# Designing an antibody against a bacterial PilZ domain-containing protein

The target, a bacterial PilZ domain-containing protein: MADSVDSMEKRRHQRRKVKITALLKMGIYLSGRGYAKDISLSGMCLVAPNLFKFIKQSQINDYLGAHIRIMFPSHALTVTGTLVRIDSAKGEGALAITNTSNDDAWQNICSG

The starting antibody Fv, numbered sequentially along each chain: VH: EVKLQESGGGLVQPGGSLKLSCATSGFDFDDYVMYWVRQTPEKRLEWVAYITPDGDKKYYPDTVKGRFTISRDNAKNTLYLQMSRLKSEDTAMYYCARRRGLLGLDYWGQGTTVTVSS VL: DIVLTQSPSSLSASLGDTITITCHASQNVYNYLSWYQQKPGNIPKLLIYKATKLQTGVPSRFSGSGSGTGFTLTISSLQPEDIATYYCQQLYDEPITFGGGTKLEIK

Backbone model:
Amino acid sequence: MADSVDSMEKRRHQRRKVKITALLKMGIYLSGRGYAKDISLSGMCLVAPNLFKFIKQSQINDYLGAHIRIMFPSHALTVTGTLVRIDSAKGEGALAITNTSNDDAWQNICSG
Amino acid sequence: EVKLQESGGGLVQPGGSLKLSCATSGFDFDDYVMYWVRQTPEKRLEWVAYITPDGDKKYYPDTVKGRFTISRDNAKNTLYLQMSRLKSEDTAMYYCARRRGLLGLDYWGQGTTVTVSS
Amino acid sequence: DIVLTQSPSSLSASLGDTITITCHASQNVYNYLSWYQQKPGNIPKLLIYKATKLQTGVPSRFSGSGSGTGFTLTISSLQPEDIATYYCQQLYDEPITFGGGTKLEIK
């Protein structure tokens, strides 16, 4: 029973390496095209240099906790969550997922 | 100390033009999205324009689009609003404001009054 | 356009009271909601950003709550300097819009 619960929790956070085109929106200014480089049921890492490199190092903390919307056109899927890390030098951001437009589709994409 | 100071307001007839300036100091001006916001005589706050830090992208509501132009001179730490074809409903106190990330407008100028009256 | 409807439009309260002001958004703005204070004769001042976070220098008797479409500004232990009009603002989508304001008076 404890191993089963631990296995389910590990699978929820297990990252699958991908390269899926993403359209990102973070309020009125920060929208653009990028891709998800890894995904899990609970999160993803996004590569979008034109968006994340725009954020000055001194201002990164101003953006953490922001609600972010991700659209995956290839899957007709929208995922939303909270921005938890920004690496402006690499043009990357990490997202904790709070909602999807189709949970079954998201689970299938994460399983591969 | 962050300071923003607007100038260039005044009385103008309908159809006229006016150029507002906002002189800034105490911060790295070219790091910030800058706004014009106006407050009507009825005390409503209305967004008028904003411009990206490098000046590359400019945004307007439909109420002023085509009539107003926001611009910035980062070498002079100055924000501008060129207003054309002014209407009586453009009568307001015009503020410049600094946006910091997703914090909203954290510093505002003292405002300059524009009155459009025949 | 995202319409922000503030309630009440005005209120009168006693020193030491706790009051609440609401802001309803016609569409989901998530946590992209800010609150401003404008004292009589003064310029607007940022109080709350990201729906719940206090701007530096704002007294802790101010607090914000809510997400999505329903937001509340709470002022506890009301002080004389809290006489002002309070505005909410959304920064989620264009056009950027403000609420109509709530005028607070102290009896």

All structures and binding effects described here were computed, not measured.

## The light-chain loops and heavy-chain CDR-H3

Light-chain Y30, in CDR-L1, rested against target H67. In the Y30→K variant, the predicted bond with the target was far weaker than in the starting design. No reliable pose emerged, so the change was dropped. A flexible, charged lysine may have been a poor substitute for a ring beside that histidine.

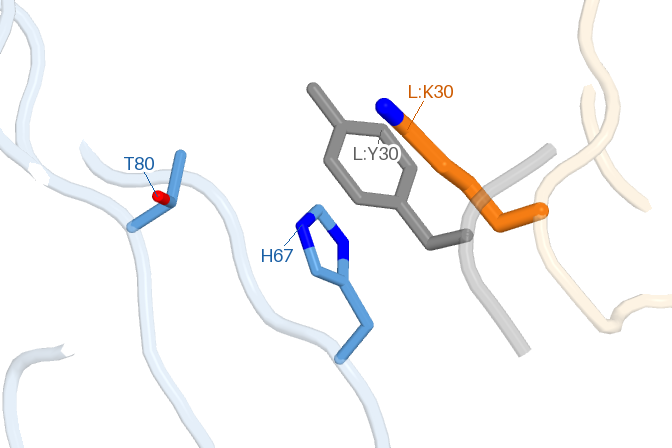
Light-chain Y30→K near target H67 and T80, with the old side chain gray, the new one orange and target residues blue. In every panel, a dashed line is a polar contact in that particular model; the description keeps to bonds found in a majority of the models.

Heavy-chain L102, in CDR-H3, packed against target M26 and Y63, while light-chain L91, in CDR-L3, made a backbone-to-backbone hydrogen bond with target I28. With heavy-chain L102→W + light-chain L91→V, predicted affinity fell sharply. The model could not place the antibody confidently. Tryptophan may have been too bulky, or branched valine may have disturbed the backbone; the pairing left this open.

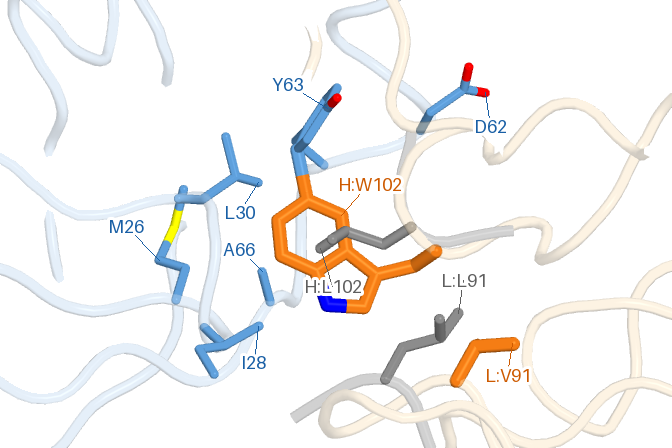
Heavy-chain L102→W + light-chain L91→V near target M26, I28 and Y63.

Heavy-chain G101 only grazed target D62 and Y63. If tested, G101→R was expected to come out behind the working design, still the starting antibody. The arginine reached target Q59, D62 and Y63, but heavy-chain D31 lost its packing on target K56, and heavy-chain R100 its packing on D62. The long side chain seemed to gain contacts at its neighbors' expense.

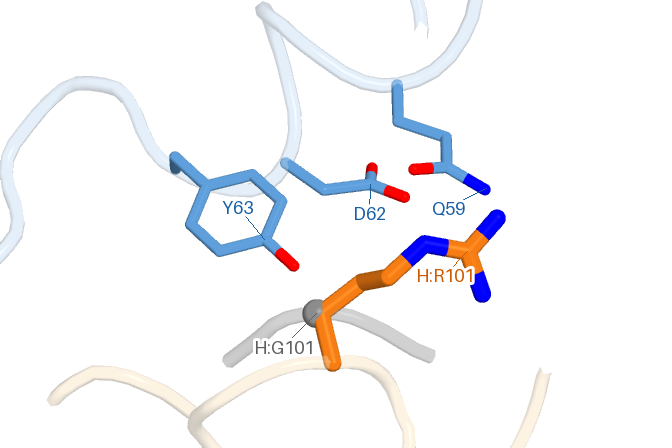
Heavy-chain G101→R beside target Q59, D62 and Y63.

## Around target I28 and the G65–H67 strand

Heavy-chain Y50, in CDR-H2, lay against target I28 and Y29. Y50→W neither raised nor lowered predicted affinity appreciably. Tryptophan covered the same two residues, so the larger ring apparently fitted without adding anything. Tyrosine stayed.

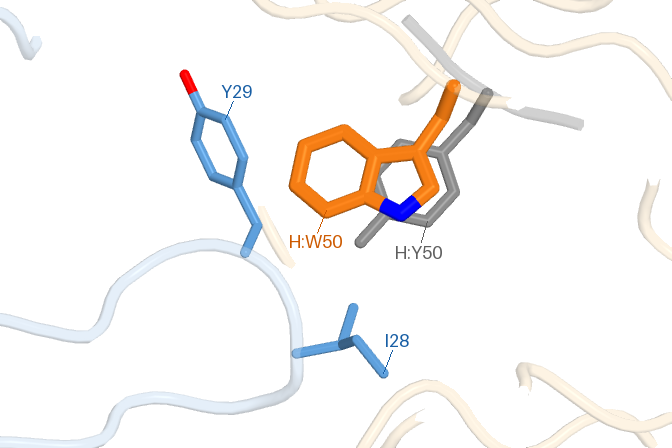
Heavy-chain Y50→W beside target I28 and Y29.

Heavy-chain Y50→F + light-chain Y30→R replaced the tyrosines touching target I28 and Y29, and target H67, respectively. The pair was predicted to be unfavorable for binding. Phenylalanine kept only Y29. Arginine hydrogen-bonded to H67, but nearby light-chain N31 and Y32 lost their bonds to the backbone of target G65 and G27. That disruption may have been the cost, though neither change was tried alone.

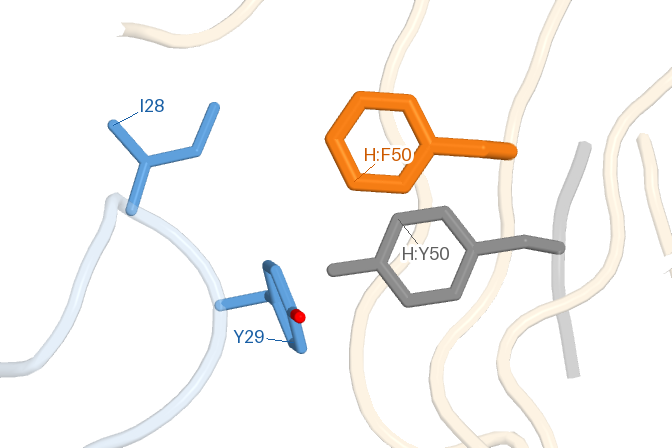
Heavy-chain Y50→F beside target I28 and Y29.

Light-chain N31 hydrogen-bonded to the backbone of target G65. In the N31→V variant, modelled binding was much weaker than in the working design, and no dependable pose was found. Valine's side chain cannot form hydrogen bonds, so it probably removed an important anchor on this strand.

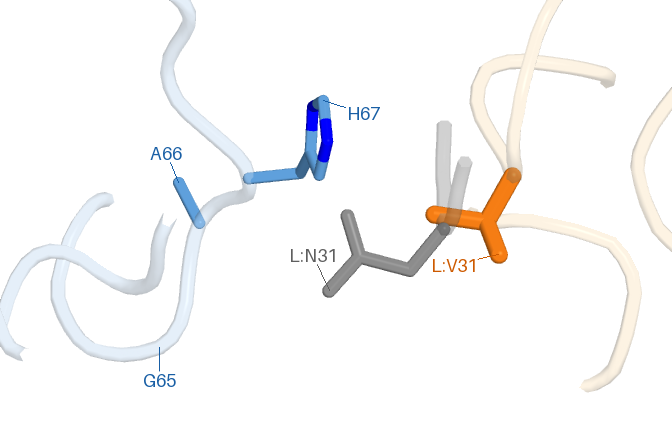
Light-chain N31→V near target G65, A66 and H67.

Heavy-chain L102→V + light-chain L91→M revisited the leucine on target M26 and Y63 and the one backbone-bonded to target I28. Predicted affinity rose, and this became the working design. Valine touched target L30 and A66 as well as M26 and Y63, methionine preserved the backbone bond, and light-chain Y92 gained contact with target G27. A compact side chain may have suited the hydrophobic patch around 102, but the credit belonged to the pair.

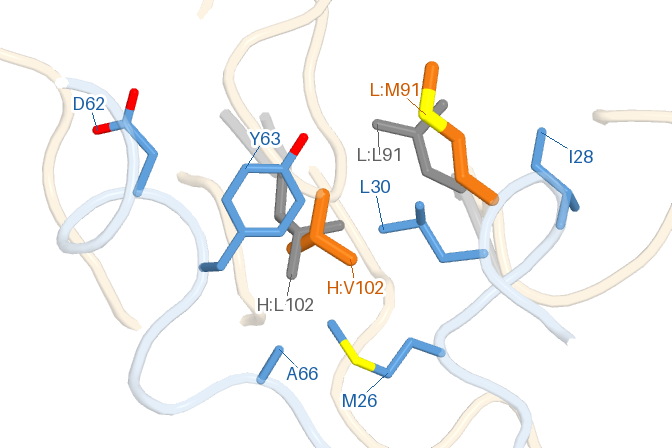
Heavy-chain L102→V + light-chain L91→M near target M26, I28, L30, Y63 and A66.

Heavy-chain Y50→K again replaced the ring on target I28 and Y29. This variant was expected to trail the new working design. Lysine hardly reached I28, heavy-chain V102 left target M26, and light-chain K50 lost its bond to the backbone of target D62. A positive charge probably sat poorly beside these largely nonpolar side chains.

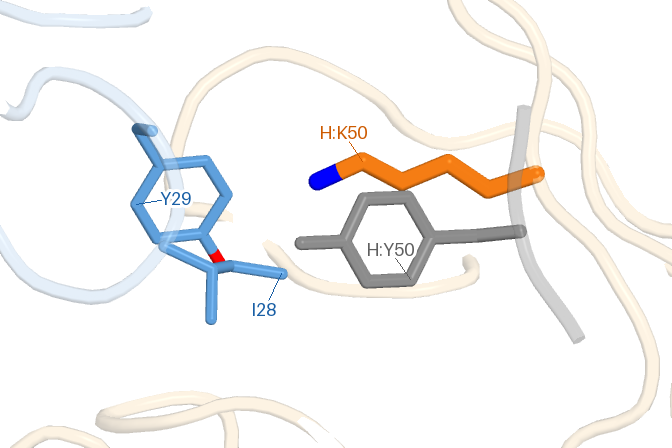
Heavy-chain Y50→K near target I28 and Y29.

Heavy-chain Y50→L put an uncharged, nonaromatic group in the same spot by target I28 and Y29. Computed affinity stayed about level, and the change was not kept. Leucine also only brushed I28, and some contacts with target M26 and G27 lapsed. This suggested that lysine's problem had been its charge more than the missing ring.

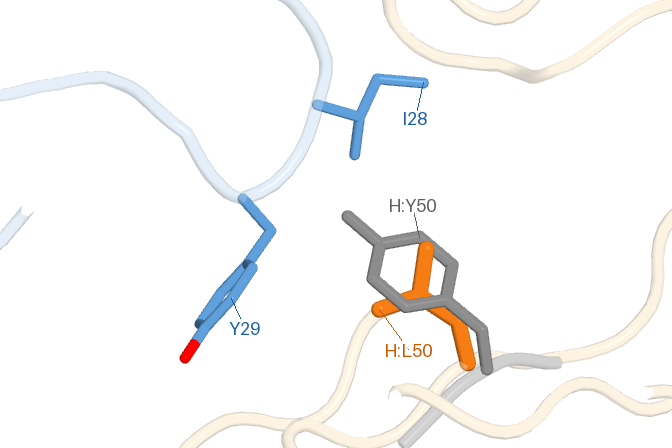
Heavy-chain Y50→L near target I28 and Y29.

Light-chain Y30→M + Y32→P altered CDR-L1, where Y30 touched target H67, and Y32 packed against target M26, G27 and H67 while hydrogen-bonding to the backbone of the last two. The combination was predicted to be unfavorable. Methionine still touched H67, but proline made no lasting contact and light-chain N31 lost its bond to target G65. New heavy-chain contacts evidently did not compensate. Losing Y32's network was the likelier cause, though it was not isolated.

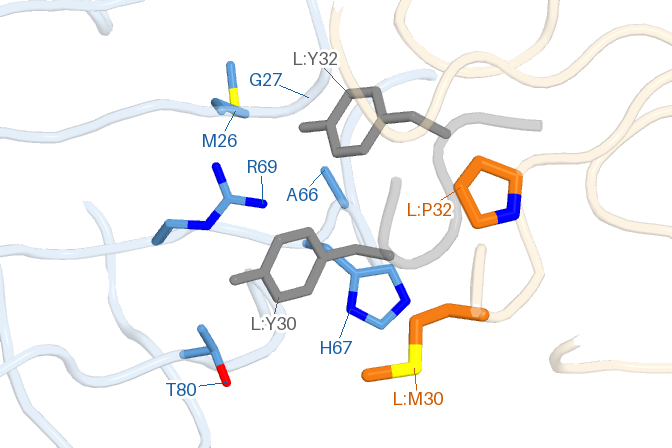
Light-chain Y30→M + Y32→P near target M26, G27 and H67.

## Both chains around target Y29

Heavy-chain V33, in CDR-H1, packed against target Y29, which heavy-chain P53, in CDR-H2, only skimmed. In the V33→D + P53→D variant, the predicted bond was stronger, and both changes were carried forward. Neither aspartate held a steady target contact. Instead, heavy-chain R99 shifted from packing on Y29 to packing on target L30 and bonding to the backbone of target I28, while heavy-chain Y32 reached target Q59. The benefit may therefore have been indirect.

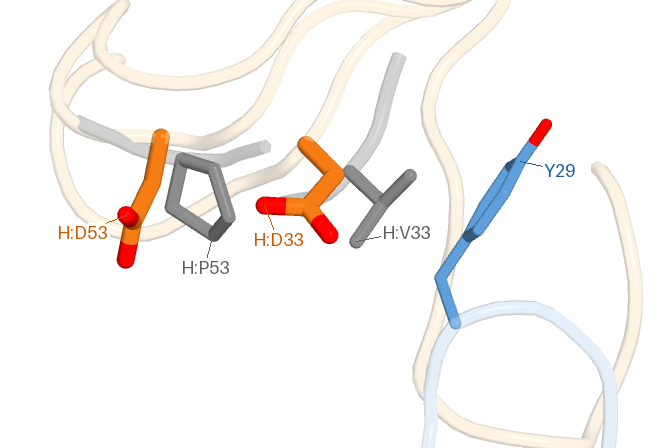
Heavy-chain V33→D + P53→D near target Y29.

In the working design, light-chain Y92 packed against target K25 and G27 and made backbone hydrogen bonds with K25 and I28. Light-chain E94 touched target I28 and Y29, hydrogen-bonding to the latter. With Y92→H + E94→M, predicted affinity dropped steeply. Histidine kept the backbone bonds but lost G27, and methionine held only I28. Target Y29 also left heavy-chain Y50 and Y59 for other partners, suggesting that the glutamate had helped position it, though either change could have been responsible.

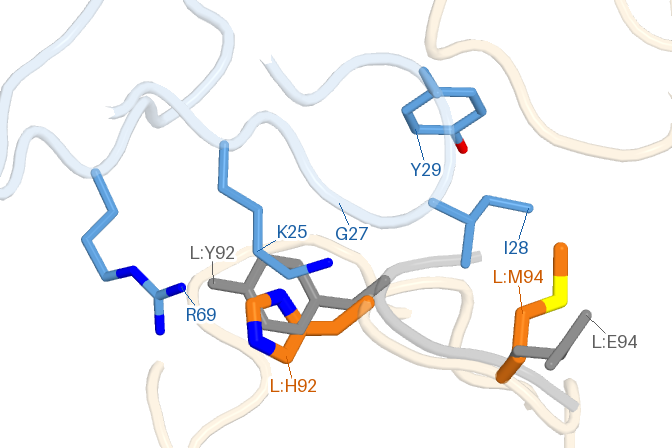
Light-chain Y92→H + E94→M near target K25, G27, I28 and Y29.

## The contacts at target H67, I28 and D62

Light-chain Y30→H exchanged the ring resting on target H67 for a smaller one. This variant was expected to come out ahead, and it became the working design. Histidine kept the packing and added a hydrogen bond to H67. Arginine had made that bond too, so the advantage plausibly lay in offering it from a compact, mostly neutral ring.

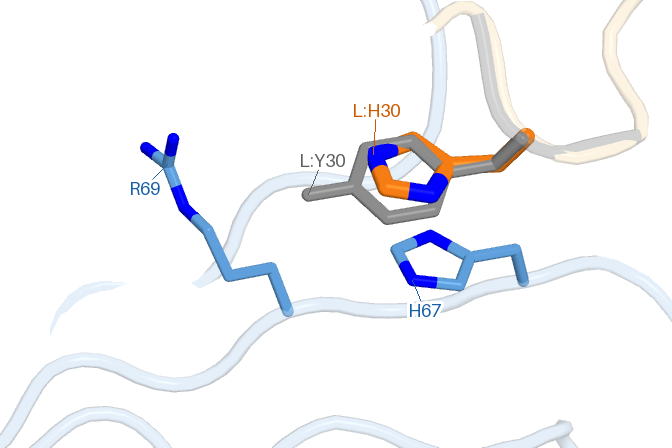
Light-chain Y30→H near target H67 and R69.

Heavy-chain R99 hydrogen-bonded to the backbone of target I28 and lay against target L30. R99→L lowered computed affinity. Leucine found no stable contact, light-chain M91 lost its hold on I28, and light-chain Y92 stopped packing against target K25. Arginine's reach and polar tip seemed to steady this stretch for both chains.

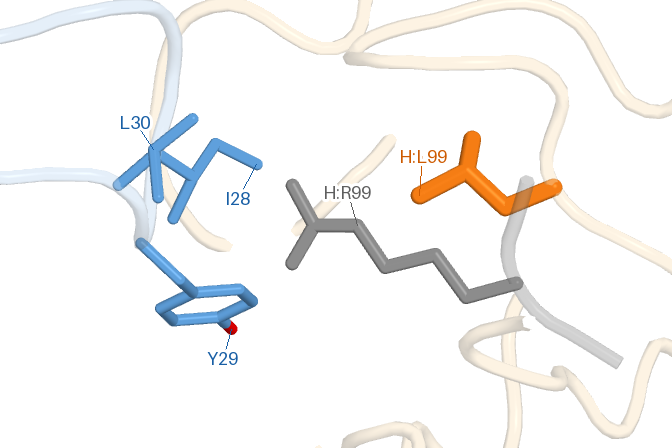
Heavy-chain R99→L near target I28, Y29 and L30.

Light-chain N31 by now bonded to the backbone of both target G65 and H67, while light-chain Y92 packed against target K25 and M26 and kept its backbone bonds. N31→D + Y92→V was predicted to be strongly unfavorable. Aspartate made no sustained contact, valine scarcely touched K25 and I28, and light-chain H30 and K50 lost hydrogen bonds. Like valine at 31 earlier, aspartate lacked asparagine's hydrogen-bond donor, a plausible cause, though shrinking Y92 may also have mattered.

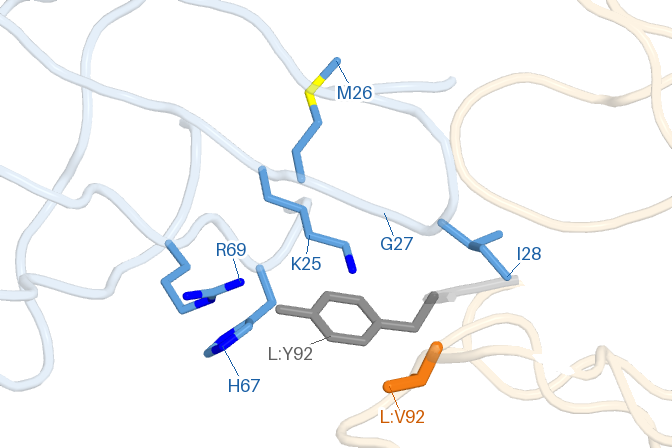
Light-chain Y92→V near target K25, M26 and I28.

Heavy-chain L103, in CDR-H3, packed against target D62. In the L103→N variant, the predicted bond was stronger than in the working design, and the change was kept. Asparagine had no consistent target contact, so the contacts did not explain the gain. Removing a greasy group from beside a charged aspartate may have helped.

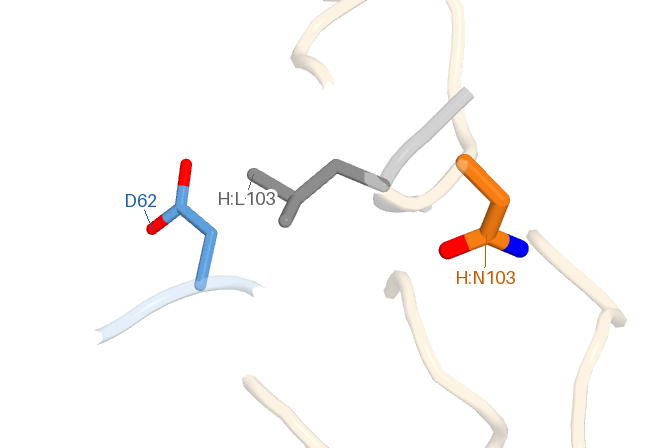
Heavy-chain L103→N near target D62.

## The whole interface

That variant was the best overall, with a confidently modelled interface and predicted binding far better than at the start. It carried heavy-chain V33→D + P53→D + L102→V + L103→N and light-chain Y30→H + L91→M. In this model, heavy-chain D53 formed a salt bridge with target K56.

The final sequence: VH: EVKLQESGGGLVQPGGSLKLSCATSGFDFDDYDMYWVRQTPEKRLEWVAYITDDGDKKYYPDTVKGRFTISRDNAKNTLYLQMSRLKSEDTAMYYCARRRGVNGLDYWGQGTTVTVSS VL: DIVLTQSPSSLSASLGDTITITCHASQNVHNYLSWYQQKPGNIPKLLIYKATKLQTGVPSRFSGSGSGTGFTLTISSLQPEDIATYYCQQMYDEPITFGGGTKLEIK

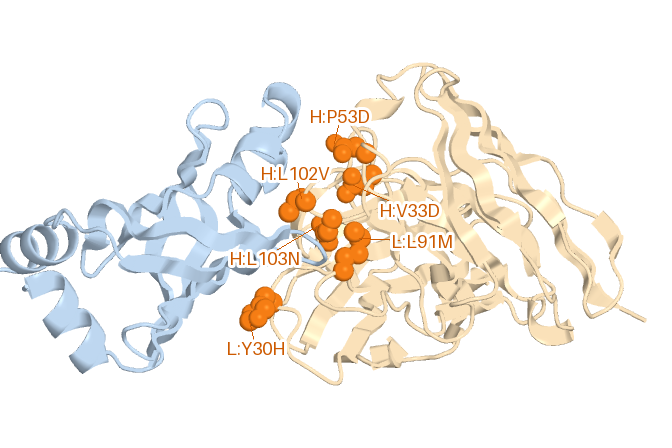
The final complex, with the target pale blue, the binder pale orange and side chains that differ from the start as orange spheres.

The predictions favored a binder that gripped the target's exposed backbone at K25–I28 and D62–H67. On the light chain, that meant a hydrogen-bond-donating asparagine at 31, tyrosines at 32 and 92, and a compact polar ring at 30 facing target H67. Light-chain K50 and M91 added backbone bonds, D93 paired with target K25, and E94 held target Y29.

On the heavy chain, they favored a long donor at 99, a positive R100 against target D62, glycine over arginine at 101, and asparagine over leucine at 103. Valine at 102 was favored together with light-chain M91, and the aspartates at 33 and 53 likewise as a pair. Heavy-chain 50 accepted tyrosine, tryptophan or leucine.

The changes to avoid, on these predictions, were positive side chains at light-chain 30 or heavy-chain 50, added bulk at heavy-chain 101 and possibly 102, and above all anything that stripped the light chain's hydrogen bonds to the target.